# An antibody Fv against a bacterial peptidase-domain protein

The target is a peptidase S24/S26A/S26B/S26C domain-containing protein from a Chitinophagaceae bacterium, and the sequence here may be one domain of it. The site is a patch of strands and loops, mostly in the C-terminal half.

Target sequence: MLINLAFKMPAMNQISEIAHTVNRELATGNSSTRLLKMNGSSMVADGIKDGDILIVEENFKEVNGKIILARLEGMLLVRRMELQGRRMRLLSGGNYFAPLEVDPYADFKILGIVQFVMHPL

Starting Fv, VH and VL: VH: EVQLVQSGAEVKKPGESLRISCKGSGYSFTDDTISWVRQMPGKGLEWMGRIRLQPSFINYSPSFQGHVTLSADKSISTAYLQWSSLKASDTAIYYCARMRITRRSAKFSWGQGTLVTVSS VL: DIQMTQSPSSLSASVGDRVTITCRASQSVNNRLNWYQQKPGKAPKLLIYADSNLASGVPSRFSGRLSGTDFTLTISSLQPEDFATYYCQQLDNDADTFGQGTKVEIK

The two are predicted to dock like this:
């Protein structure tokens, strides 16, 4: 699996990140919560491993500093959100990925906040 | 295509407050960035600032910081530009614009403009 | 803020002429420059985005090019409907600065 990261809008976009698996499953009785399978190692330093099950809350307000599920330029990503000064950044915990700077006009949508991680044994 | 419809022309006196609006037809502003642009009579385009609701994120041009306030109401897909105290030099046409740019496409809409006249 | 110096401030040309308008950035830029056309009494219209990409529905006689810190808009064969004022805009994370504009008049 190749994961390539470097986002600058739009002149610098030659590498896109591919999140391989988002398996949608609604929790019984709570339509705002979703279970998804992590595909990739971009968040290992934040305790999320390939194959982990993520519990994502789709009804959210505050996102700064939180681990989010987002779509950026058609790519599904799990990242830590950083709002600092006039900049929006998506942080990965691994050594493989530089911070992604999000252009204010990019096709970017936050889908939810990762609240819990389940590690299959 | 998204259509942006702005509120009507305004005639005001210096020192009065004002809020003008920019409504998106059939779309939510939660994932969009809306810019505001001033054009003084006979002059060029000036960027005033931009607002995004999700995440909550507002950037002002240094020239307008502290003079205007940007806000939005996602429940009615409306962005606002507001002055607490108008000056005669605020006489201008004000545009809102929505823009989404990718490597291979741009989705772009301007509002029709709102004329604001500030005179004693 | 990045300053955008647009030149010329106005020009007159004949139908069929090749017209070039330049915006110069005060610093190195991220190739996020737009060009707009504005006719009197109308909202601006996007012509070129991200330096050189033609917006939907814009005639191919319009083109954009980057050379160093100079961004150029070219109209290869000027048409009567191209009478307008043209603006560049550099998108930046801090500010989205416009050039001063170029008024194109048809002789």
């Amino acid at each position: 699996m190749l994961i390539n990261l470097a986002f600058k809008m739009p002149a610098m976009n030659q590498i896109s990140e591919i999140a391989h698996t988002v398996n949608r499953e609604l929790a019984t009785g709570n339509s705002s919560t979703r279970l998804l399978k992590m595909n990739g190692s971009s968040m290992v330093a934040d305790g999320i491993k390939d194959g982990d099950i993520l519990i994502v809350e789709e009804n959210f307000k505050e996102v700064n500093g939180k681990i989010i599920l987002a779509r950026l330029e058609g790519m599904l990503l799990v990242r830590r959100m950083e709002l600092q000064g006039r900049r929006m950044r998506l942080l990965s915990g691994g050594n493989y990925f530089a911070p992604l700077e999000v252009d204010p006009y990019a096709d970017f949508k936050i889908l939810g906040i990762v609240q819990f991680v389940m590690h299959p044994l | 295509e998204v259509q942006l419809v702005q509120s009507g022309a305004e005639v005001k006196k210096p020192g009065e407050s004002l809020r003008i609006s920019c409504k998106g037809s059939g779309y939510s502003f939660t994932d969009d960035t809306i810019s505001w642009v001033r054009q003084m009579p006979g002059k060029g385009l000036e960027w005033m600032g931009r607002i995004r609701l999700q995440p909550s994120f507002i950037n002002y041009s240094p020239s307008f910081q502290g003079h205007v306030t940007l806000s939005a109401d996602k429940s009615i897909s409306t962005a606002y530009l507001q002055w607490s105290s108008l000056k005669a030099s605020d006489t201008a046409i004000y545009y809102c614009a929505r823009m989404r740019i990718t490597r291979r496409s741009a989705k772009f809409s301007w509002g029709q403009g709102t004329l604001v006249t500030v005179s004693s | 803020d990045i300053q955008m110096t647009q030149s010329p401030s106005s020009l007159s040309a004949s139908v069929g002429d090749r017209v070039t308008i330049t915006c110069r950035a005060s610093q190195s830029v991220n190739n996020r420059l737009n060009w707009y056309q504005q006719k009197p009494g109308k909202a601006p219209k996007l012509l070129i985005y991200a330096d050189s990409n033609l917006a939907s529905g814009v005639p191919s006689r319009f083109s954009g090019r980057l050379s160093g810190t100079d961004f150029t808009l070219t109209i290869s064969s000027l048409q009567p409907e191209d009478f307008a004022t043209y603006y560049c805009q550099q998108l930046d994370n801090d500010a989205d600065t416009f050039g001063q504009g170029t008024k194109v008049e048809i002789k």

All structures and binding effects described here are computed, not measured. Numbering runs sequentially along each chain rather than by an antibody scheme. Binder residues carry a VH or VL label, and unlabelled residues belong to the target. Each variant is built on the running best, initially the starting design, and compared with it.

## Along the target from Glu101 to Lys109

The first variant pairs VH D31Y with VL A50F and is predicted to be strongly deleterious. VH Asp31, in CDR-H1, lies against Lys109 and forms a salt bridge with it, while VL Ala50 has no consistent target contact. Tyrosine cannot supply that negative charge, which may be the cost. However, the variant has no reliable modelled pose, and the new phenylalanine could also contribute.

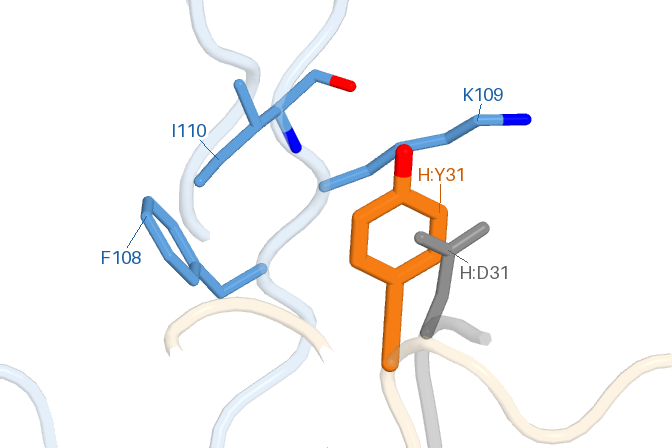
VH D31Y is laid onto the earlier design's pose, with the old side chain gray, the new one orange and target Phe108, Lys109 and Ile110 blue. Only one of the repeated predictions is pictured each time, with dashes for its possible hydrogen bonds; only those that persist from model to model count as bonds in the text.

VH T33L with VL D94A is predicted to be neutral. VH Thr33 touches Tyr105 and hydrogen-bonds to the Pro104 backbone; leucine touches both residues but has no hydroxyl for the bond. VL Ala94 stays against Arg86 without the earlier backbone hydrogen bond. The pose shifts, costing hydrogen bonds to Tyr105 but adding polar links to Pro104 and Arg86, so gains and losses may cancel. Neither edit is kept.

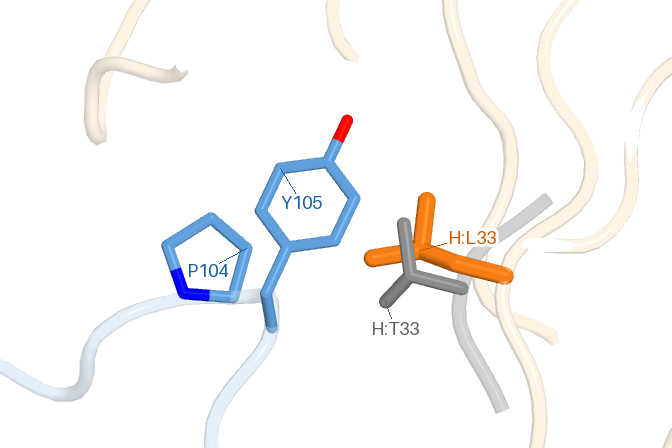
VH T33L is shown beside target Pro104 and Tyr105.

With VH R52Y and VH M99D, predicted affinity is much lower. VH Arg52 rests on Met88 and hydrogen-bonds to the Phe108 backbone, and VH Met99 in CDR-H3 lies against Tyr105. The variant cannot be placed with confidence. Losing that backbone bond and burying a carboxylate beside an aromatic ring are both plausible penalties.

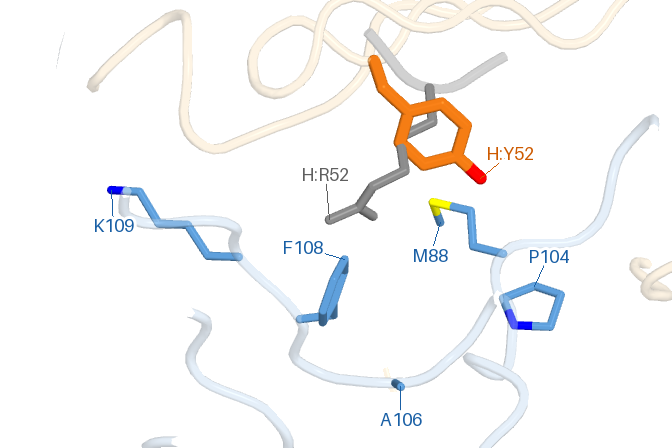
VH R52Y is shown with target Met88, Pro104 and Phe108.

Combining VH R100H and VL N93D is predicted to be deleterious. Histidine keeps contact with Asp107, but the arginine's salt bridge becomes a hydrogen bond. VL Asn93 touches Arg87 and hydrogen-bonds to Glu101, whereas aspartate puts a negative charge next to that same glutamate. Both edits appear to worsen the charge match with this acidic stretch.

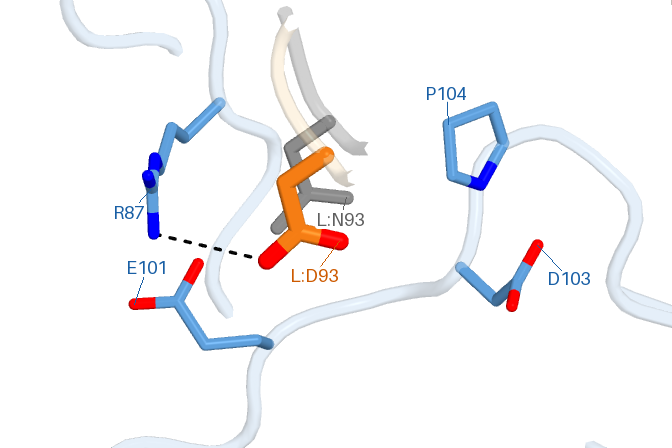
VL N93D is shown among target Arg87, Glu101, Asp103 and Pro104.

## CDR-H2 and the strands around Met88

VH T33S together with VH F57Y gives much lower predicted affinity. VH Phe57 lies across Leu83, Arg86, Arg87 and Met88, and tyrosine adds a hydroxyl to that ring. Serine keeps the hydroxyl of VH Thr33 but drops a methyl group near Tyr105. No dependable pose emerges, so the contacts do not explain why such conservative edits cost so much.

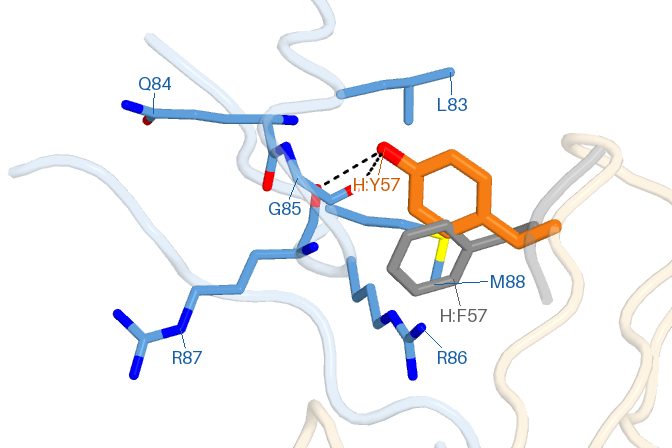
VH F57Y is shown against the target segment from Leu83 to Met88.

The variant carrying VH F57A and VL L91I is predicted to be strongly deleterious. Alanine removes the ring that covers Leu83 and Met88, and isoleucine moves the branch point of a side chain that touches Tyr105. Lost nonpolar packing is a reasonable guess, although the new pose is too uncertain to confirm it.

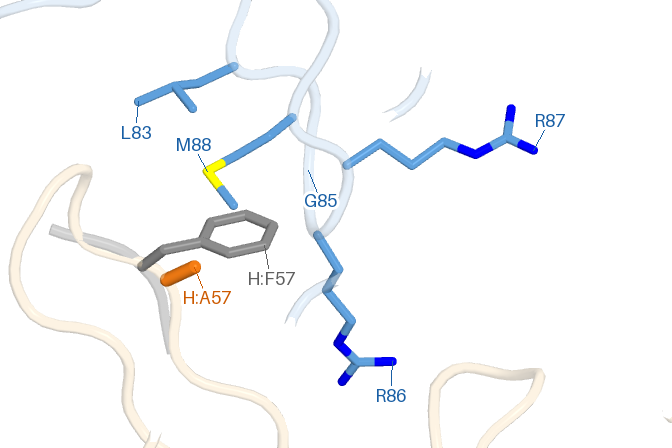
VH F57A is shown with target Leu83, Arg86, Arg87 and Met88.

For VH R52N with VH P55F, predicted affinity is far lower. VH Pro55 sits against the hydrophobic side chains of Leu83, Met88 and Ile110, where phenylalanine may be too bulky. Asparagine is probably too short to reach the Phe108 backbone as arginine does. This variant also lacks a trustworthy pose, and the starting design remains the running best.

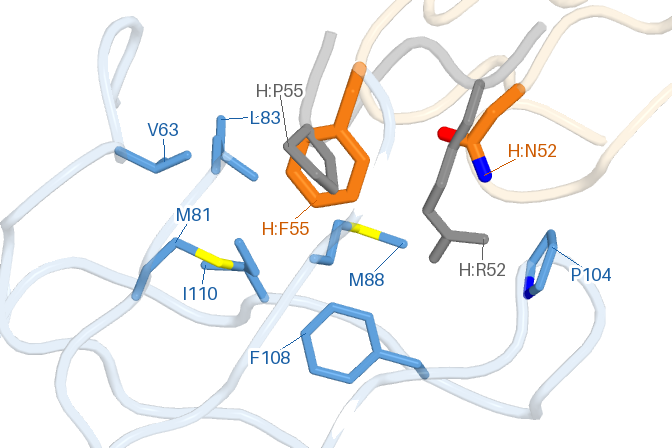
VH P55F and VH R52N are shown with target Leu83, Met88, Phe108 and Ile110.

VH R52F with VH Q54E is predicted to be beneficial. Phenylalanine gives up the arginine's backbone hydrogen bond but lies against Met88, Pro104 and Phe108, a nonpolar surface suited to a ring. VH Glu54 trades the glutamine's contact with Phe60 for a salt bridge to Lys109, against which VH Asp31 no longer packs.

Elsewhere, VH Arg50 gains a hydrogen bond to Tyr105, VH Asn59 gains one to the Arg86 backbone, and VH Pro55 reaches Val63. The gain could come from packing, charge pairing or both. This variant becomes the running best.

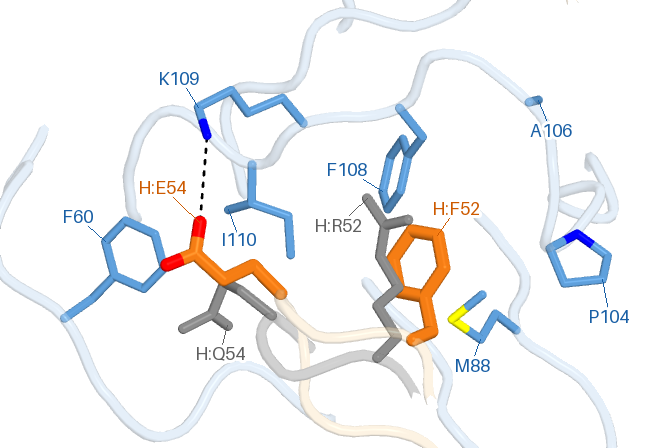
VH R52F and VH Q54E are shown with target Phe60, Met88, Pro104, Phe108 and Lys109.

With VH F52R and VH P55I, predicted affinity is higher again. The restored arginine touches Met88 and Phe108 and recovers its backbone hydrogen bond. Isoleucine contacts Val63 and Leu83 but lacks the proline's contacts with Met88 and Ile110. Its branched side chain may suit that aliphatic patch, or removing proline may let the loop relax, though its effect cannot be separated from the arginine's. VH Asp31 also regains its packing against Lys109. The running best now carries VH Q54E and VH P55I.

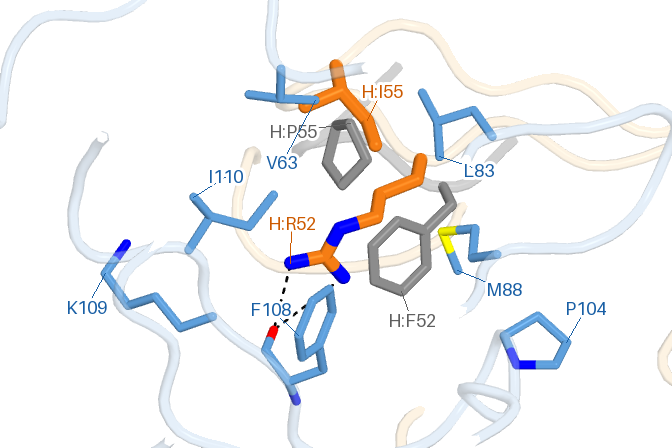
VH P55I and VH F52R are shown with target Val63, Leu83, Met88 and Phe108.

## CDR-H2 and CDR-L3 around Arg86 and Arg87

VH F57N plus VL D92Y is predicted to be strongly deleterious. Asparagine loses the phenylalanine's contacts along Leu83 to Met88. VL Asp92 only grazes Pro104, and its replacement finds no lasting partner. A salt bridge from VL Asp94 to Arg87 also disappears. As with alanine, a small side chain seems unable to stand in for the ring of VH Phe57.

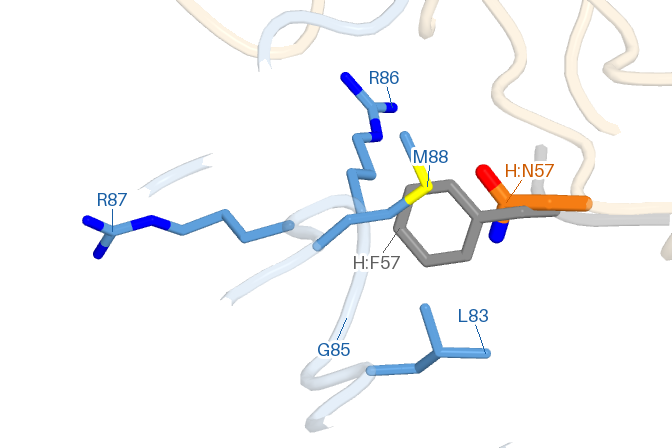
VH F57N is shown beside target Leu83, Arg86, Arg87 and Met88.

Pairing VH R52N with VL N93D makes predicted affinity much lower. This time VL Asp93 forms a salt bridge with Arg87, showing that one edit can find different partners in different backgrounds. VH Asn52, however, loses hold of Met88 and Phe108, and VH Asn59 loses its bond to the Arg86 backbone. Those losses plausibly outweigh the new charge pair.

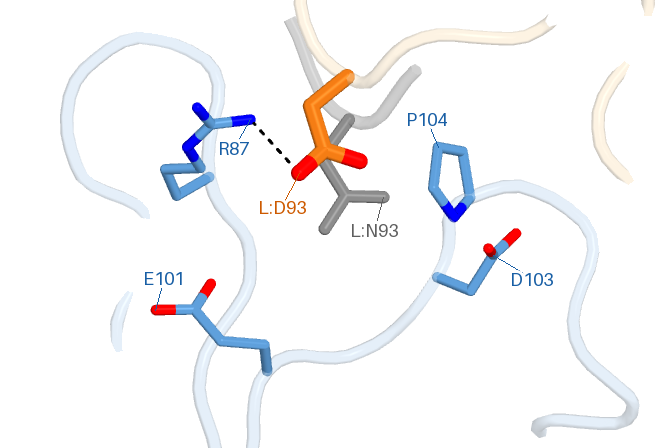
VL N93D is shown with target Arg87 and Glu101.

VH R52K with VH F57Y is predicted to be deleterious. Lysine reproduces the arginine's contacts, and tyrosine keeps most of the ring's packing while hydrogen-bonding to the Gly85 and Arg87 backbones. VH Glu54 also gains links to Lys109 and Ile110. Against this, VH Asn59 loses its bond to Arg86 and VL Asp94 its salt bridge to Arg87. The contacts do not clearly explain the result, but new hydrogen bonds need not repay the cost of taking polar groups out of water.

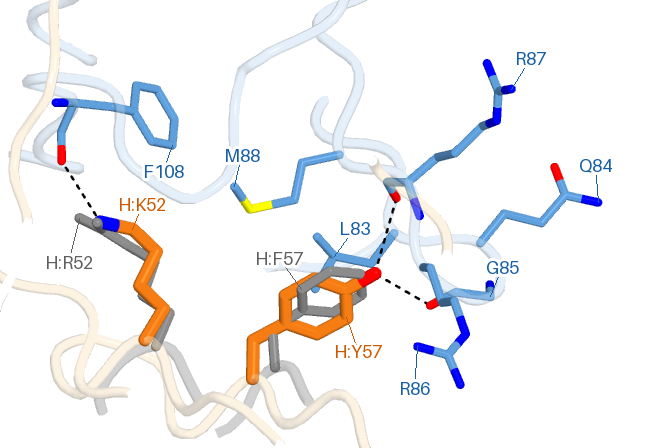
VH F57Y and VH R52K are shown with target Leu83, Gly85, Arg87, Met88 and Phe108.

## Around Tyr105 and Phe108

For VH R52N and VH M99I, predicted affinity is far lower. Isoleucine maintains the methionine's contact with Tyr105, while asparagine again fails to engage Met88 or Phe108. Every variant containing VH Asn52 fares much worse, which suggests that reach matters here, although the edit never appears alone.

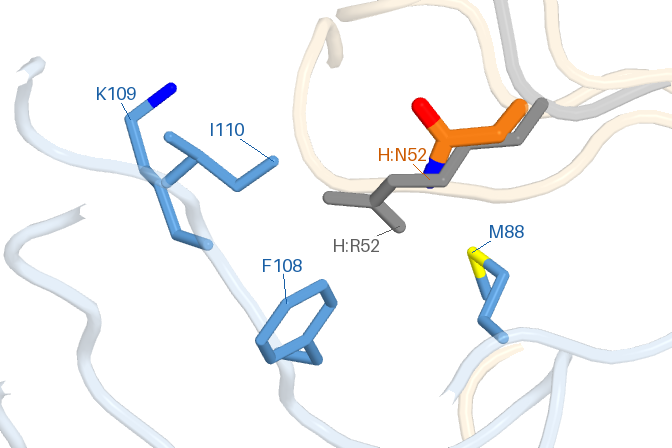
VH R52N is shown with target Met88, Phe108, Lys109 and Ile110.

The combination of VH R103K and VL D96S is predicted to be deleterious. Neither arginine nor lysine at VH position 103 makes a stable target contact. VL Asp96 touches Tyr105 and hydrogen-bonds to it, and the shorter serine does neither. VH Ser35 loses its bond to Tyr105 as well, so a weakened polar network is the likelier cause, despite new CDR-H2 contacts with Ile110.

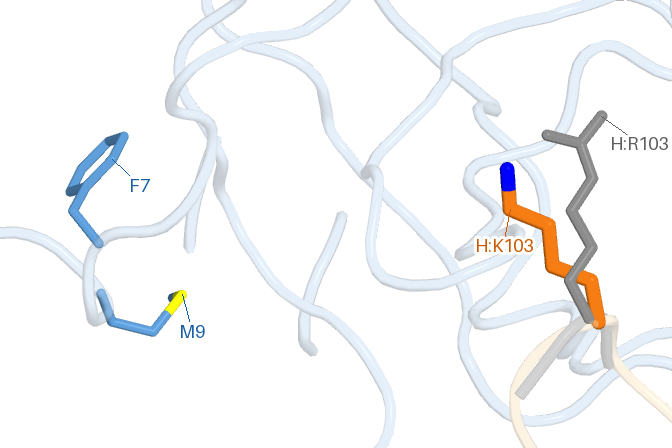
VH R103K is shown with target Phe7 and Met9.

With VL R32N and VL D96Y, predicted affinity is much lower. VL Asn32 touches and hydrogen-bonds to Tyr105, but the arginine's salt bridge to Asp103 is gone. VL Tyr96 meets Pro104 instead of Tyr105, and VH Thr33, VH Ser35 and VH Arg50 each lose an interaction with Tyr105. The larger side chain may disturb that pocket, and a new salt bridge from VH Arg103 to Glu73 apparently does not compensate.

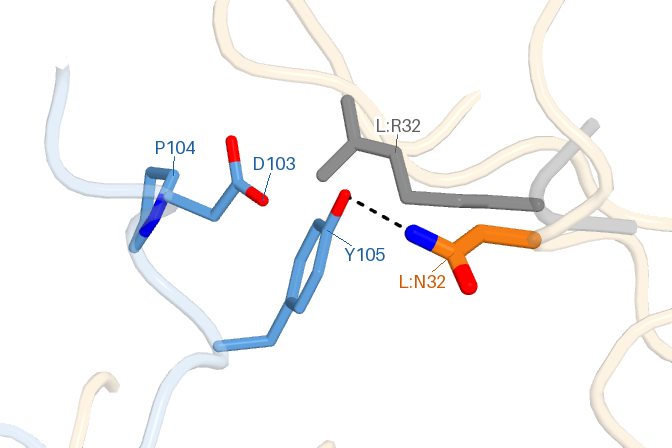
VL R32N is shown beside target Asp103, Pro104 and Tyr105.

## The interface as a whole

The best design overall differs from the start by VH Q54E and VH P55I, both in CDR-H2. Its predicted affinity is much higher than the starting design's, and its interface is modelled with confidence.

Final Fv: VH: EVQLVQSGAEVKKPGESLRISCKGSGYSFTDDTISWVRQMPGKGLEWMGRIRLEISFINYSPSFQGHVTLSADKSISTAYLQWSSLKASDTAIYYCARMRITRRSAKFSWGQGTLVTVSS VL: DIQMTQSPSSLSASVGDRVTITCRASQSVNNRLNWYQQKPGKAPKLLIYADSNLASGVPSRFSGRLSGTDFTLTISSLQPEDFATYYCQQLDNDADTFGQGTKVEIK

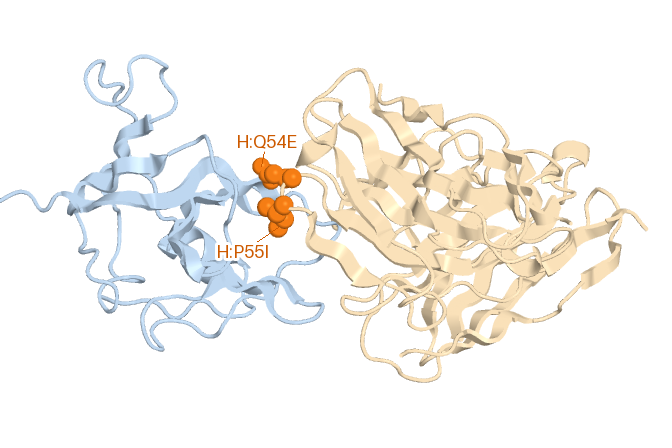
The final complex is shown with the target pale blue, the binder pale orange and the side chains of VH Q54E and VH P55I as orange spheres.

Because the edits come in pairs, preferences at single positions are inferences. The predictions favor a binder that surrounds Tyr105, with nonpolar packing from VH Met99 and VL Leu91 and hydrogen bonds from VH Ser35, VL Asp96 and the VH Ile101 backbone. Around that pocket they favor complementary charges: VH Asp31 with Lys109, VH Arg100 with Asp107, VL Arg32 with Asp103 and VL Asp94 with Arg87.

Over the strands, they favor phenylalanine at VH position 57, an aliphatic side chain such as isoleucine at VH 55, and enough reach at VH 52 to meet Met88 and Phe108, as arginine or phenylalanine provides. Glutamate suits VH 54, although it rests against Phe60 in the final model and its salt bridge to Lys109 appears only in some variants. The changes to avoid are short side chains at VH 52 or VH 57, the loss of established charge pairs, and anything that loosens the modelled fit around Tyr105.